# Editing a minibinder against a pyrrolo-quinoline quinone repeat protein

The target was a pyrrolo-quinoline quinone repeat domain-containing protein from an Acidobacteriota bacterium.

Target sequence: MAIKAGGRGEVTTTNVKWKYQRAIPQLPSLVLYRGVLYMINDGGVLTTLNPATGEVYKQARLRASSDRYFASPVAADGKVFIAANSGVVAVLKAGGDQELLAANSLDEEIYATPAIADGRIYIRTAAALYCFGEK

Starting minibinder: GKIKIFEVEIDDEDFKHEEEDGYRYLKVKLVDEEDGEEYLAVIIYNIETDKYVVAVFKLDDGKPIKYKTPKSKLIKLSKTRFRIIIFLN

This is the structural model for those sequences.
Amino acid sequence: MAIKAGGRGEVTTTNVKWKYQRAIPQLPSLVLYRGVLYMINDGGVLTTLNPATGEVYKQARLRASSDRYFASPVAADGKVFIAANSGVVAVLKAGGDQELLAANSLDEEIYATPAIADGRIYIRTAAALYCFGEK
Amino acid sequence: GKIKIFEVEIDDEDFKHEEEDGYRYLKVKLVDEEDGEEYLAVIIYNIETDKYVVAVFKLDDGKPIKYKTPKSKLIKLSKTRFRIIIFLN
């Protein structure tokens, strides 16, 4: 089989065939929870995959909107929380099939990843810090 | 079919750790400079089995293409060197 490119070789900069990069801000955020790896890109396409095999369970847009996603997913209590910059927080049941339980709006912009501590979820918006939870 | 081959250097400190399930993972962007195509490779290490797998996503303008994941294979060449093979239709 012919191999066109993809070997990092001994080439000069004028003859570079391929490169690789890590720690690029535009790469999707990842979280691993209960045997499922969740990946959200900034356009709202959520991918769930099997970390044991690398196979994709599902890849779908979370919502039909122009929302951007800068926060990483967070997970607790059998749920995965994904915050859009618009202030909408999607709540999914943990699992590969991406079952949506709720989508609630704070009507304030969110750029920071939510924090989880002691059964509570903390969400920093442009205007405030919110604490959600049973306690 | 057509294939692409990349090699990457990754050590233990490059992997992110998750407390749950015993996996580590790393995101790597791969760029084919001859045709300008870009890929996201998610390399996953299972601590219990000492096995590595990869999931590869073709990028379009920095985003994974919806519903398309090329077939791929990961080969560990040494302690820190890995070969990623992407099979194109």
């Amino acid at each position: 089989m012919a191999i066109k490119a993809g070997g990092r070789g001994e080439v000069t900069t004028t003859n570079v065939k391929w490169k690789y990069q890590r720690a690029i801000p535009q790469l999707p955020s990842l979280v691993l929870y209960r045997g499922v790896l969740y990946m959200i890109n900034d356009g709202g396409v959520l991918t769930t995959l099997n970390p044991a095999t690398g196979e994709v369970y599902k890849q779908a847009r979370l919502r039909a909107s122009s929302d951007r996603y800068f926060a990483s997913p967070v997970a607790a209590d059998g749920k995965v929380f994904i915050a859009a910059n618009s202030g909408v927080v999607a709540v999914l049941k943990a699992g590969g099939d991406q079952e949506l339980l709720a989508a609630n709006s704070l009507d304030e912009e969110i750029y920071a990843t939510p924090a989880i501590a002691d059964g509570r979820i903390y969400i920093r918006t442009a205007a405030a810090l919110y604490c959600f939870g049973e306690k | 079919g057509k294939i692409k081959i990349f090699e990457v250097e990754i050590d233990d400190e490059d992997f992110k750790h998750e407390e749950e399930d015993g996996y580590r993972y790393l995101k790597v962007k791969l760029v084919d400079e001859e045709d300008g195509e870009e890929y996201l490779a998610v390399i996953i290490y299972n601590i219990e089995t000492d096995k590595y797998v990869v999931a590869v996503f073709k990028l379009d303008d920095g985003k994974p293409i919806k519903y398309k994941t090329p077939k791929s294979k990961l080969i560990k060449l040494s302690k820190t060197r890995f070969r990623i093979i992407i099979f194109l239709n």

All structures and outcomes here were computed predictions, not laboratory measurements.

1. Val28Tyr with Phe57Glu scored far below the starting design, which served as the template. Binder Val28 had rested against target Tyr20, and binder Phe57, on the fourth strand, against target Met39, Thr47, Leu49 and Val56. A charge probably suited that largely nonpolar patch badly, but the mutant could not be placed reliably, leaving its contacts unknown.

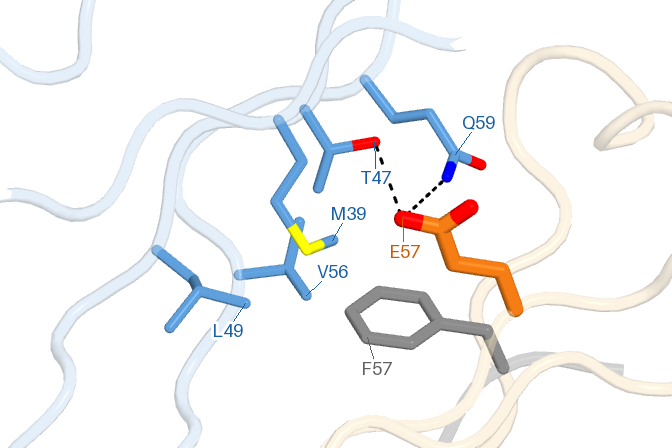
Phe57Glu, with the old side chain gray, the new one orange, and target Met39, Thr47, Leu49, Val56 and Gln59 blue. Here and below, any dashes link polar atoms that lie close in one sampled model; some don't hold up in repeat predictions, and the text doesn't count them.

2. Glu33Gln and Val53Ser made a much poorer predicted binder. In a binder loop, Glu33 had formed a salt bridge with target Lys19 and a backbone hydrogen bond with target Lys17; neutral Gln33 touched both but made neither bond. Ser53 traded valine's packing against target Ala52 and Thr53 for a hydrogen bond to the target's Pro51 backbone. Either loss could have mattered.

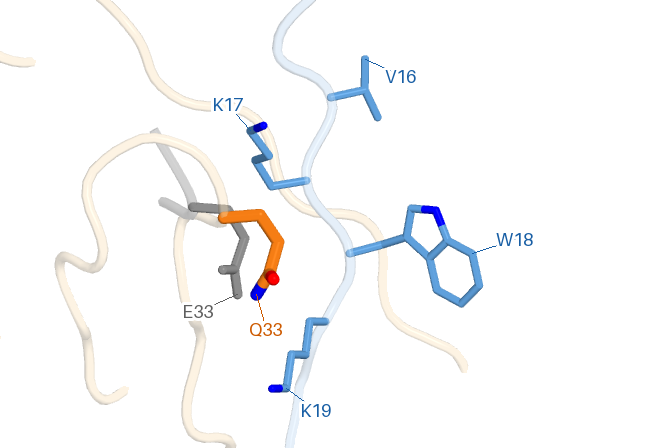
Glu33Gln beside target Val16, Lys17, Trp18 and Lys19.

3. With Gly1Asn and Phe57Ser, predicted binding was far weaker, and no dependable pose emerged. Binder Gly1 had made no lasting target contact, so the likelier cause was replacing the Phe57 ring with a small polar group, unable to cover the same surface.

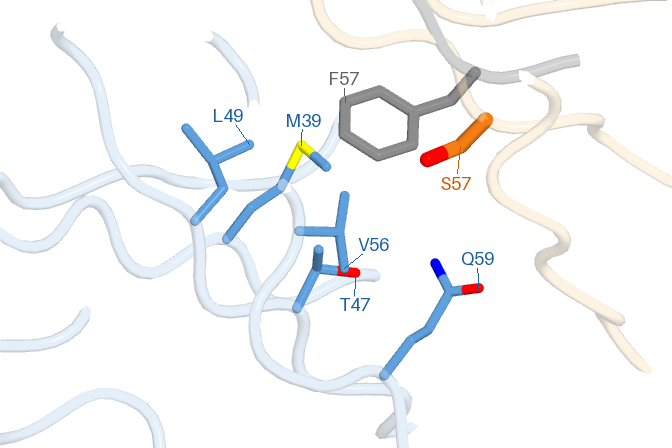
Phe57Ser with target Met39, Thr47, Leu49, Val56 and Gln59.

4. The mutant carrying Glu7Asp and Phe57Met scored far below the template. On the binder's first strand, the shorter Asp7 only grazed target Trp18, where glutamate had packed. Met57 reached target Met39 and Thr47 but lost Leu49 and Val56, and the binder shifted. Being nonpolar was perhaps not enough to replace a broad, flat ring.

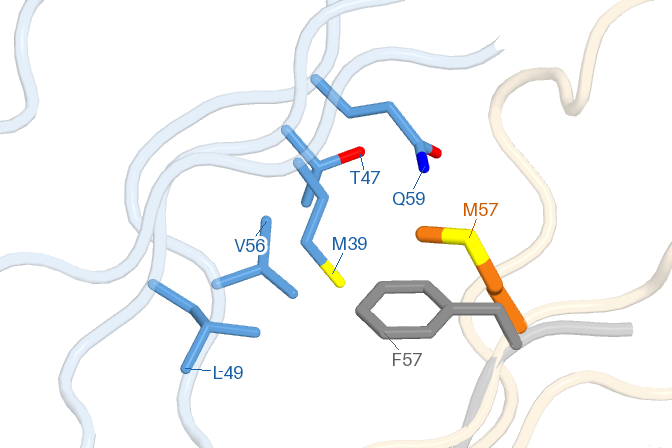
Phe57Met with target Met39, Thr47, Leu49, Val56 and Gln59.

5. Asp21Glu and Lys27Ala gave a better predicted binder. The longer Glu21 kept its loop's hydrogen bonds to the backbone of target Arg34 and Gly35 and now lay against target Leu32 and Tyr33. Ala27 gave up lysine's packing on target Leu27 and Pro28 and its hydrogen bond to the latter, only brushing target Leu30. As the pose moved, binder Lys16 bonded to that leucine's backbone, while binder Val8 and Glu9 lost contacts with target Tyr20. Neither edit could be credited alone, and both entered the template.

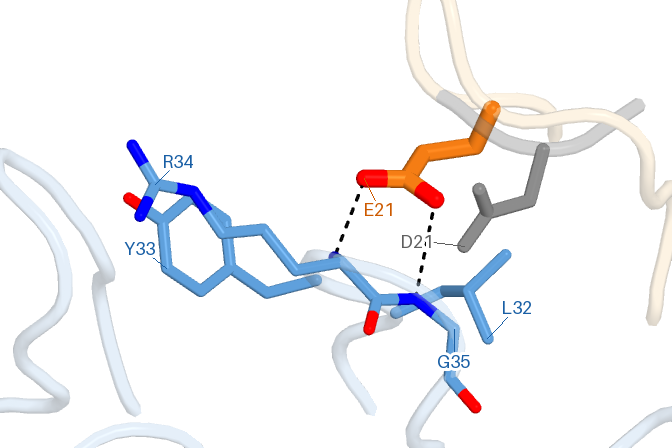
Asp21Glu beside target Leu32, Tyr33, Arg34 and Gly35.

6. Lys16Asn with Phe57Asp left predicted binding far weaker than the new template's. In a shifted pose, Asn16 lost the hydrogen bond to target Leu30. Asp57 bonded to target Gln59 but abandoned the nonpolar patch, apparently a poor exchange.

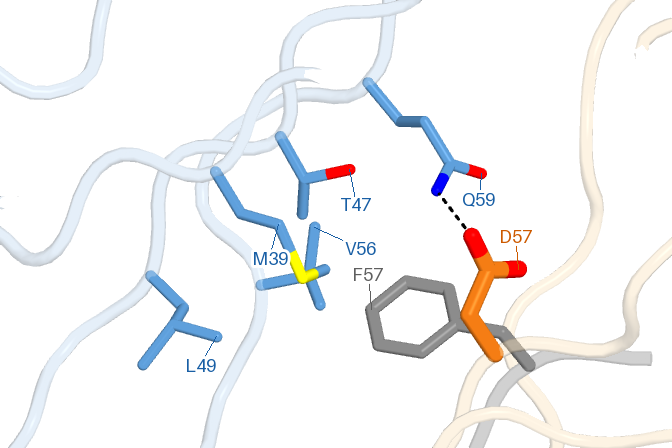
Phe57Asp with target Met39, Thr47, Leu49, Val56 and Gln59.

7. Leu30Asp and Glu34Asp scored below the template. Neither binder position touched the target steadily before or after, so their own contacts offered no explanation. The effect may have been indirect: the binder moved, its Glu21 losing target Tyr33 and Gly35 and its Tyr23 losing target Ala52, although its Lys63 and Pro64 gained contacts.

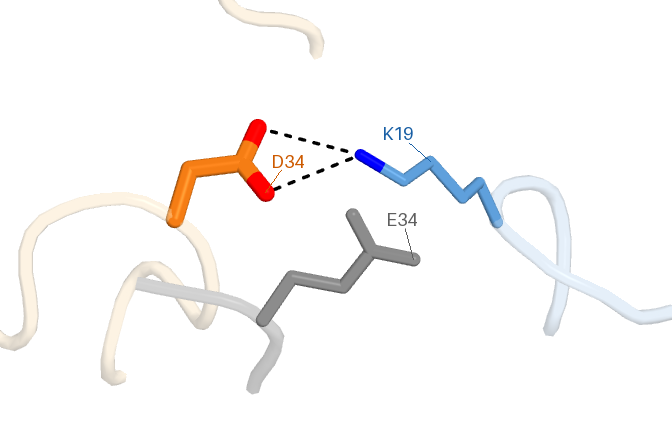
Glu34Asp and target Lys19, with the old binder laid onto the new pose.

8. Tyr23Gln plus Phe57Lys produced a much poorer predicted binder. Tyr23, on the binder's second strand, had spanned target Leu32, Pro51 and Ala52; glutamine kept only Leu32. Lys57 replaced the phenylalanine's packing with a hydrogen bond to the backbone of target Gly54, and the pose changed. Both edits removed rings that had probably shielded nonpolar surface from water.

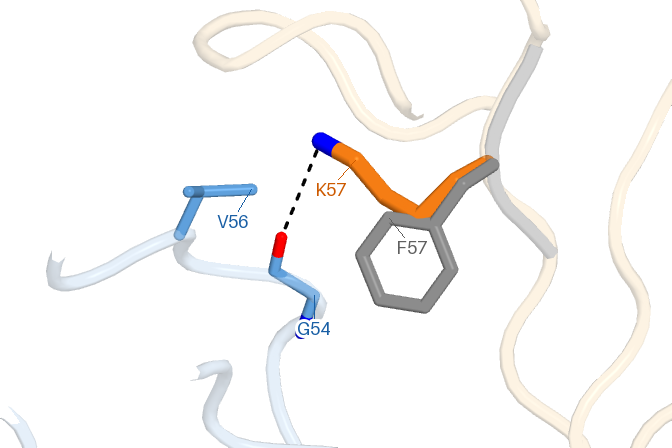
Phe57Lys with target Gly54 and Val56, the old binder overlaid on the new pose.

9. After Glu18Asn and Pro64Tyr, predicted binding was about the same, and the template stayed. Asn18 retained the contact with target Leu32 and added a hydrogen bond to its backbone, while Tyr64 only skimmed target Asn41, where proline had packed. These loop changes may have been minor or may have cancelled out.

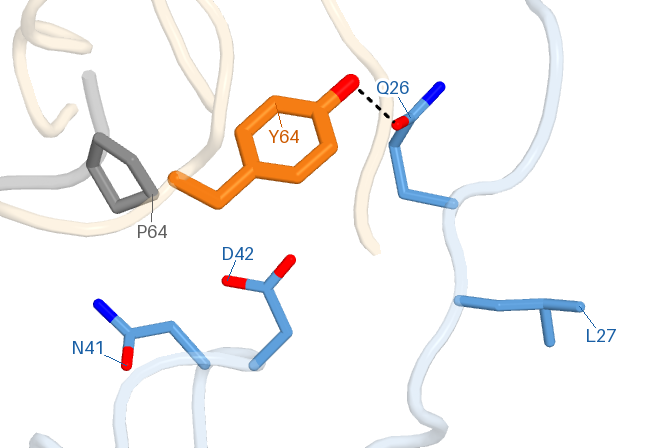
Pro64Tyr near target Gln26, Leu27, Asn41 and Asp42.

10. Ile5Tyr with Lys29Tyr scored level with the template and was not kept. Tyr5 brushed target Val11, where isoleucine had lacked a steady partner, and Tyr29 leaned on target Ile24, whereas lysine had grazed target Gln21. The binder also shifted and lost packing on target Leu32 and Asn41, possibly offsetting the added rings.

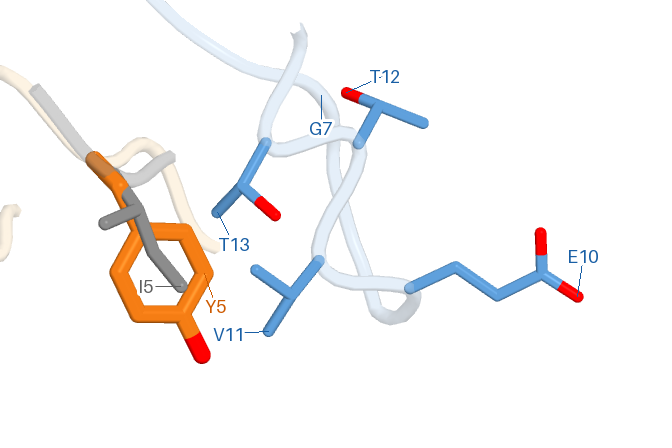
Ile5Tyr near target Gly7, Glu10, Val11, Thr12 and Thr13.

11. With Asp14Glu and Lys16Gln, predicted binding was stronger. The template's Asp14 had no stable target contact, but Glu14, one carbon longer, packed against target Arg22 and formed a salt bridge, as aspartate had in the starting pose. Gln16 kept the hydrogen bond to the target's Leu30 backbone without needing a charge. The pose adjusted, restoring binder Val8 against target Tyr20 and the bonds from binder Glu9's backbone to target Tyr20 and Arg22. Recovering these contacts plausibly explained the gain, and both edits joined the template.

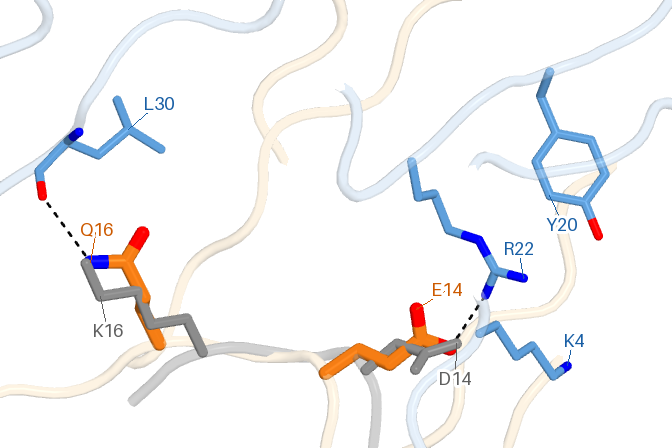
Asp14Glu and Lys16Gln with target Lys4, Tyr20, Arg22 and Leu30.

12. Phe6Met and Phe57Tyr scored far below this template. Met6 still lay against target Trp18, and Tyr57 kept the patch except for target Thr47. However, the pose shifted, and binder Glu7 and Glu33 came away from Trp18. The added hydroxyl may have fitted poorly, or losing the ring at position 6 may have loosened its surroundings.

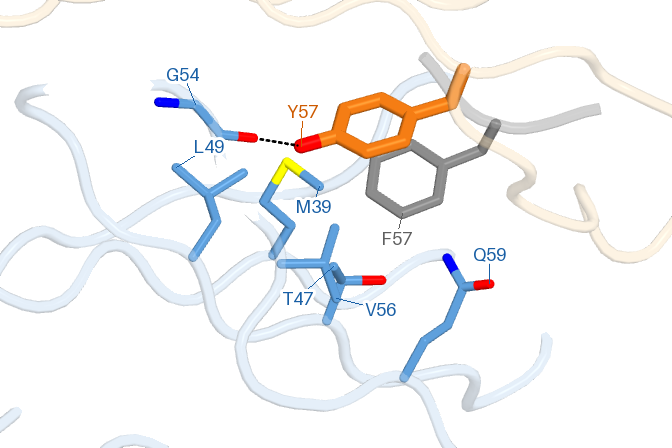
Phe57Tyr with target Met39, Thr47, Leu49, Gly54, Val56 and Gln59.

13. Glu18Asp with Glu21Asp was a comparable predicted binder and was not adopted. Asp18 settled against target Leu32, which glutamate had only grazed. Asp21 held target Leu32 and the Arg34 backbone but lost Tyr33 and Gly35, while binder Glu34 gained a salt bridge with target Lys17. Glutamate's extra reach at position 21 thus seemed dispensable in this setting.

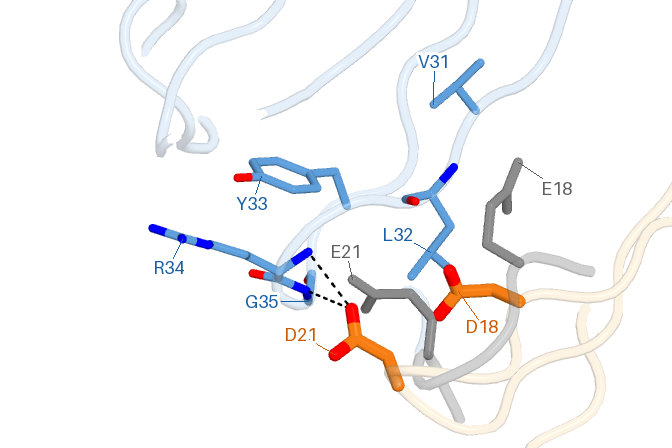
Glu21Asp and Glu18Asp beside target Val31, Leu32, Tyr33, Arg34 and Gly35.

14. Val8Ile and Lys63Thr left predicted binding essentially unchanged, so the template stood. Ile8 met target Tyr20 as valine had. Thr63 removed a positive charge close to target Arg61, but any repulsion there had apparently cost little.

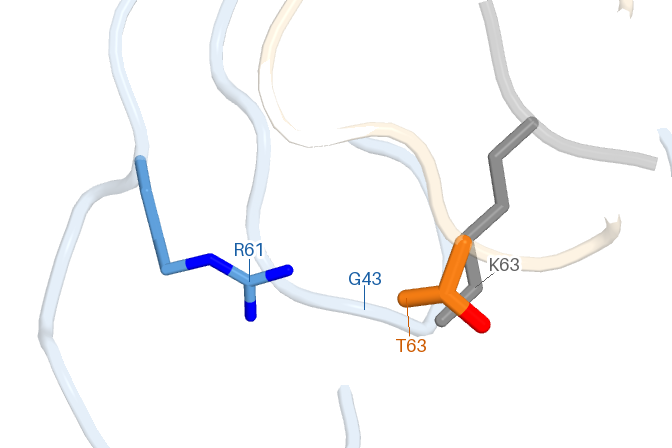
Lys63Thr with target Gly43 and Arg61, the old binder overlaid on the new pose.

15. The Ile5Gln and Glu7Lys mutant scored about even with the template and was set aside. Binder position 5 still grazed target Trp18, and Lys7 packed against it as glutamate had. That contact probably depended more on side-chain length than on charge, consistent with the shorter Asp7 slipping away in mutant 4.

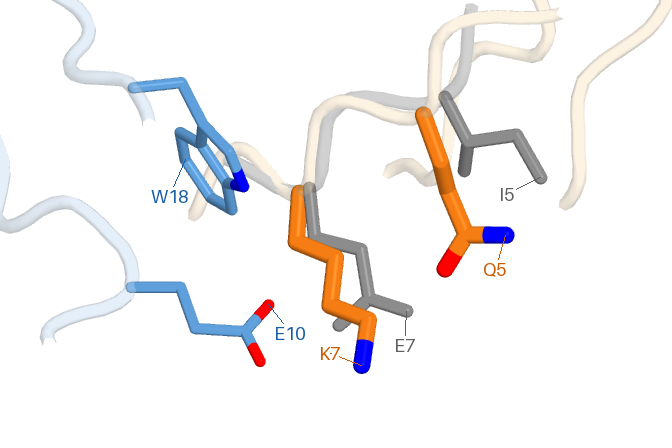
Glu7Lys and Ile5Gln near target Glu10 and Trp18.

16. Tyr25Arg together with Phe57Gln made a far poorer predicted binder. Binder Tyr25, on the second strand, had covered target Leu30, Val31, Leu32 and Leu37 and bonded to the Leu32 backbone. The mutant had no trustworthy pose, presumably because polar side chains replaced rings at two nonpolar surfaces at once.

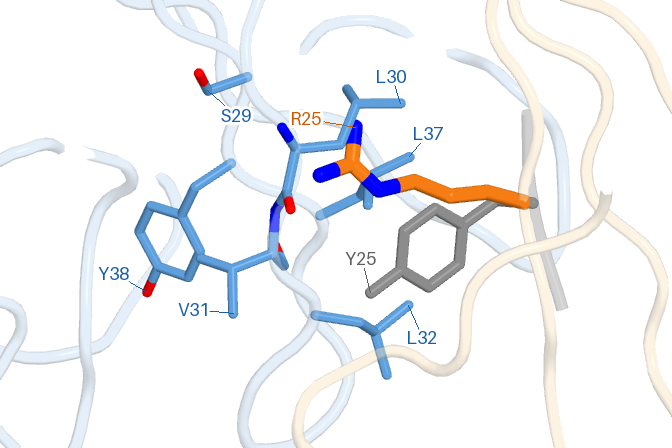
Tyr25Arg laid onto the earlier pose, with target Ser29, Leu30, Val31, Leu32, Leu37 and Tyr38.

17. For Glu14Met with Glu21Asn, predicted binding was weaker. Met14 lost the salt bridge to target Arg22 and merely brushed target Ala23. Asn21 kept target Leu32 but lost Tyr33 and the bonds to the Arg34 and Gly35 backbone. In the shifted pose, new backbone bonds from the binder's first strand to target Lys17 and Lys19 seemingly failed to compensate.

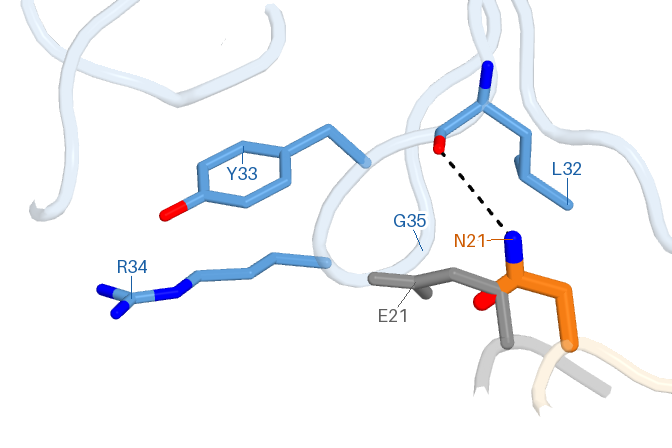
Glu21Asn beside target Leu32, Tyr33, Arg34 and Gly35.

The best design was mutant 11, which carried Asp14Glu, Lys16Gln, Asp21Glu and Lys27Ala. It scored far above the start, with a confidently predicted interface.

Final sequence: GKIKIFEVEIDDEEFQHEEEEGYRYLAVKLVDEEDGEEYLAVIIYNIETDKYVVAVFKLDDGKPIKYKTPKSKLIKLSKTRFRIIIFLN

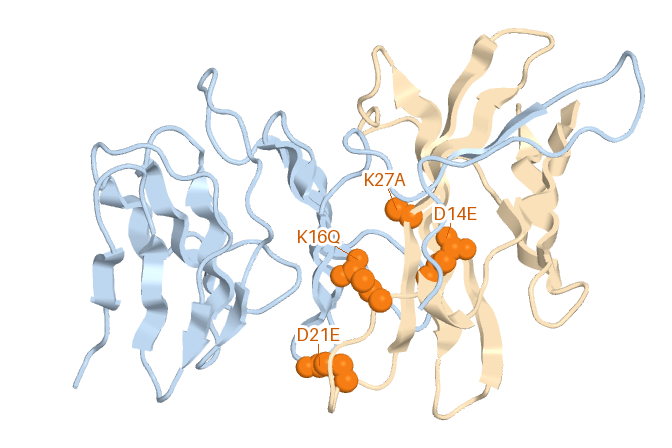
The final complex, with the target pale blue, the binder pale orange and side chains changed from the start as orange spheres.

For this target, the predictions favored aromatic rings over its nonpolar surfaces: binder Phe57 on target Met39, Thr47, Leu49 and Val56, and binder Tyr23 and Tyr25 around target Leu32. Every replacement of Phe57, even methionine or tyrosine, scored far lower, although each came with a second edit.

Around those rings, the predictions favored glutamates at binder positions 14 and 33, facing target Arg22 and Lys19, an acid at binder 21 and a long hydrogen-bond donor at binder 16. The best design also kept Phe6 against target Trp18, Val53 against target Ala52 and Thr53, and backbone pairing with target Lys17, Lys19 and Gln21. Alanine sufficed at binder 27, and binder positions 5, 7, 8, 18, 29, 63 and 64 accepted some edits without benefit. The predictions argued against replacing the interface rings, especially with polar or charged side chains, and against neutralizing the acids at binder 14, 21 and 33.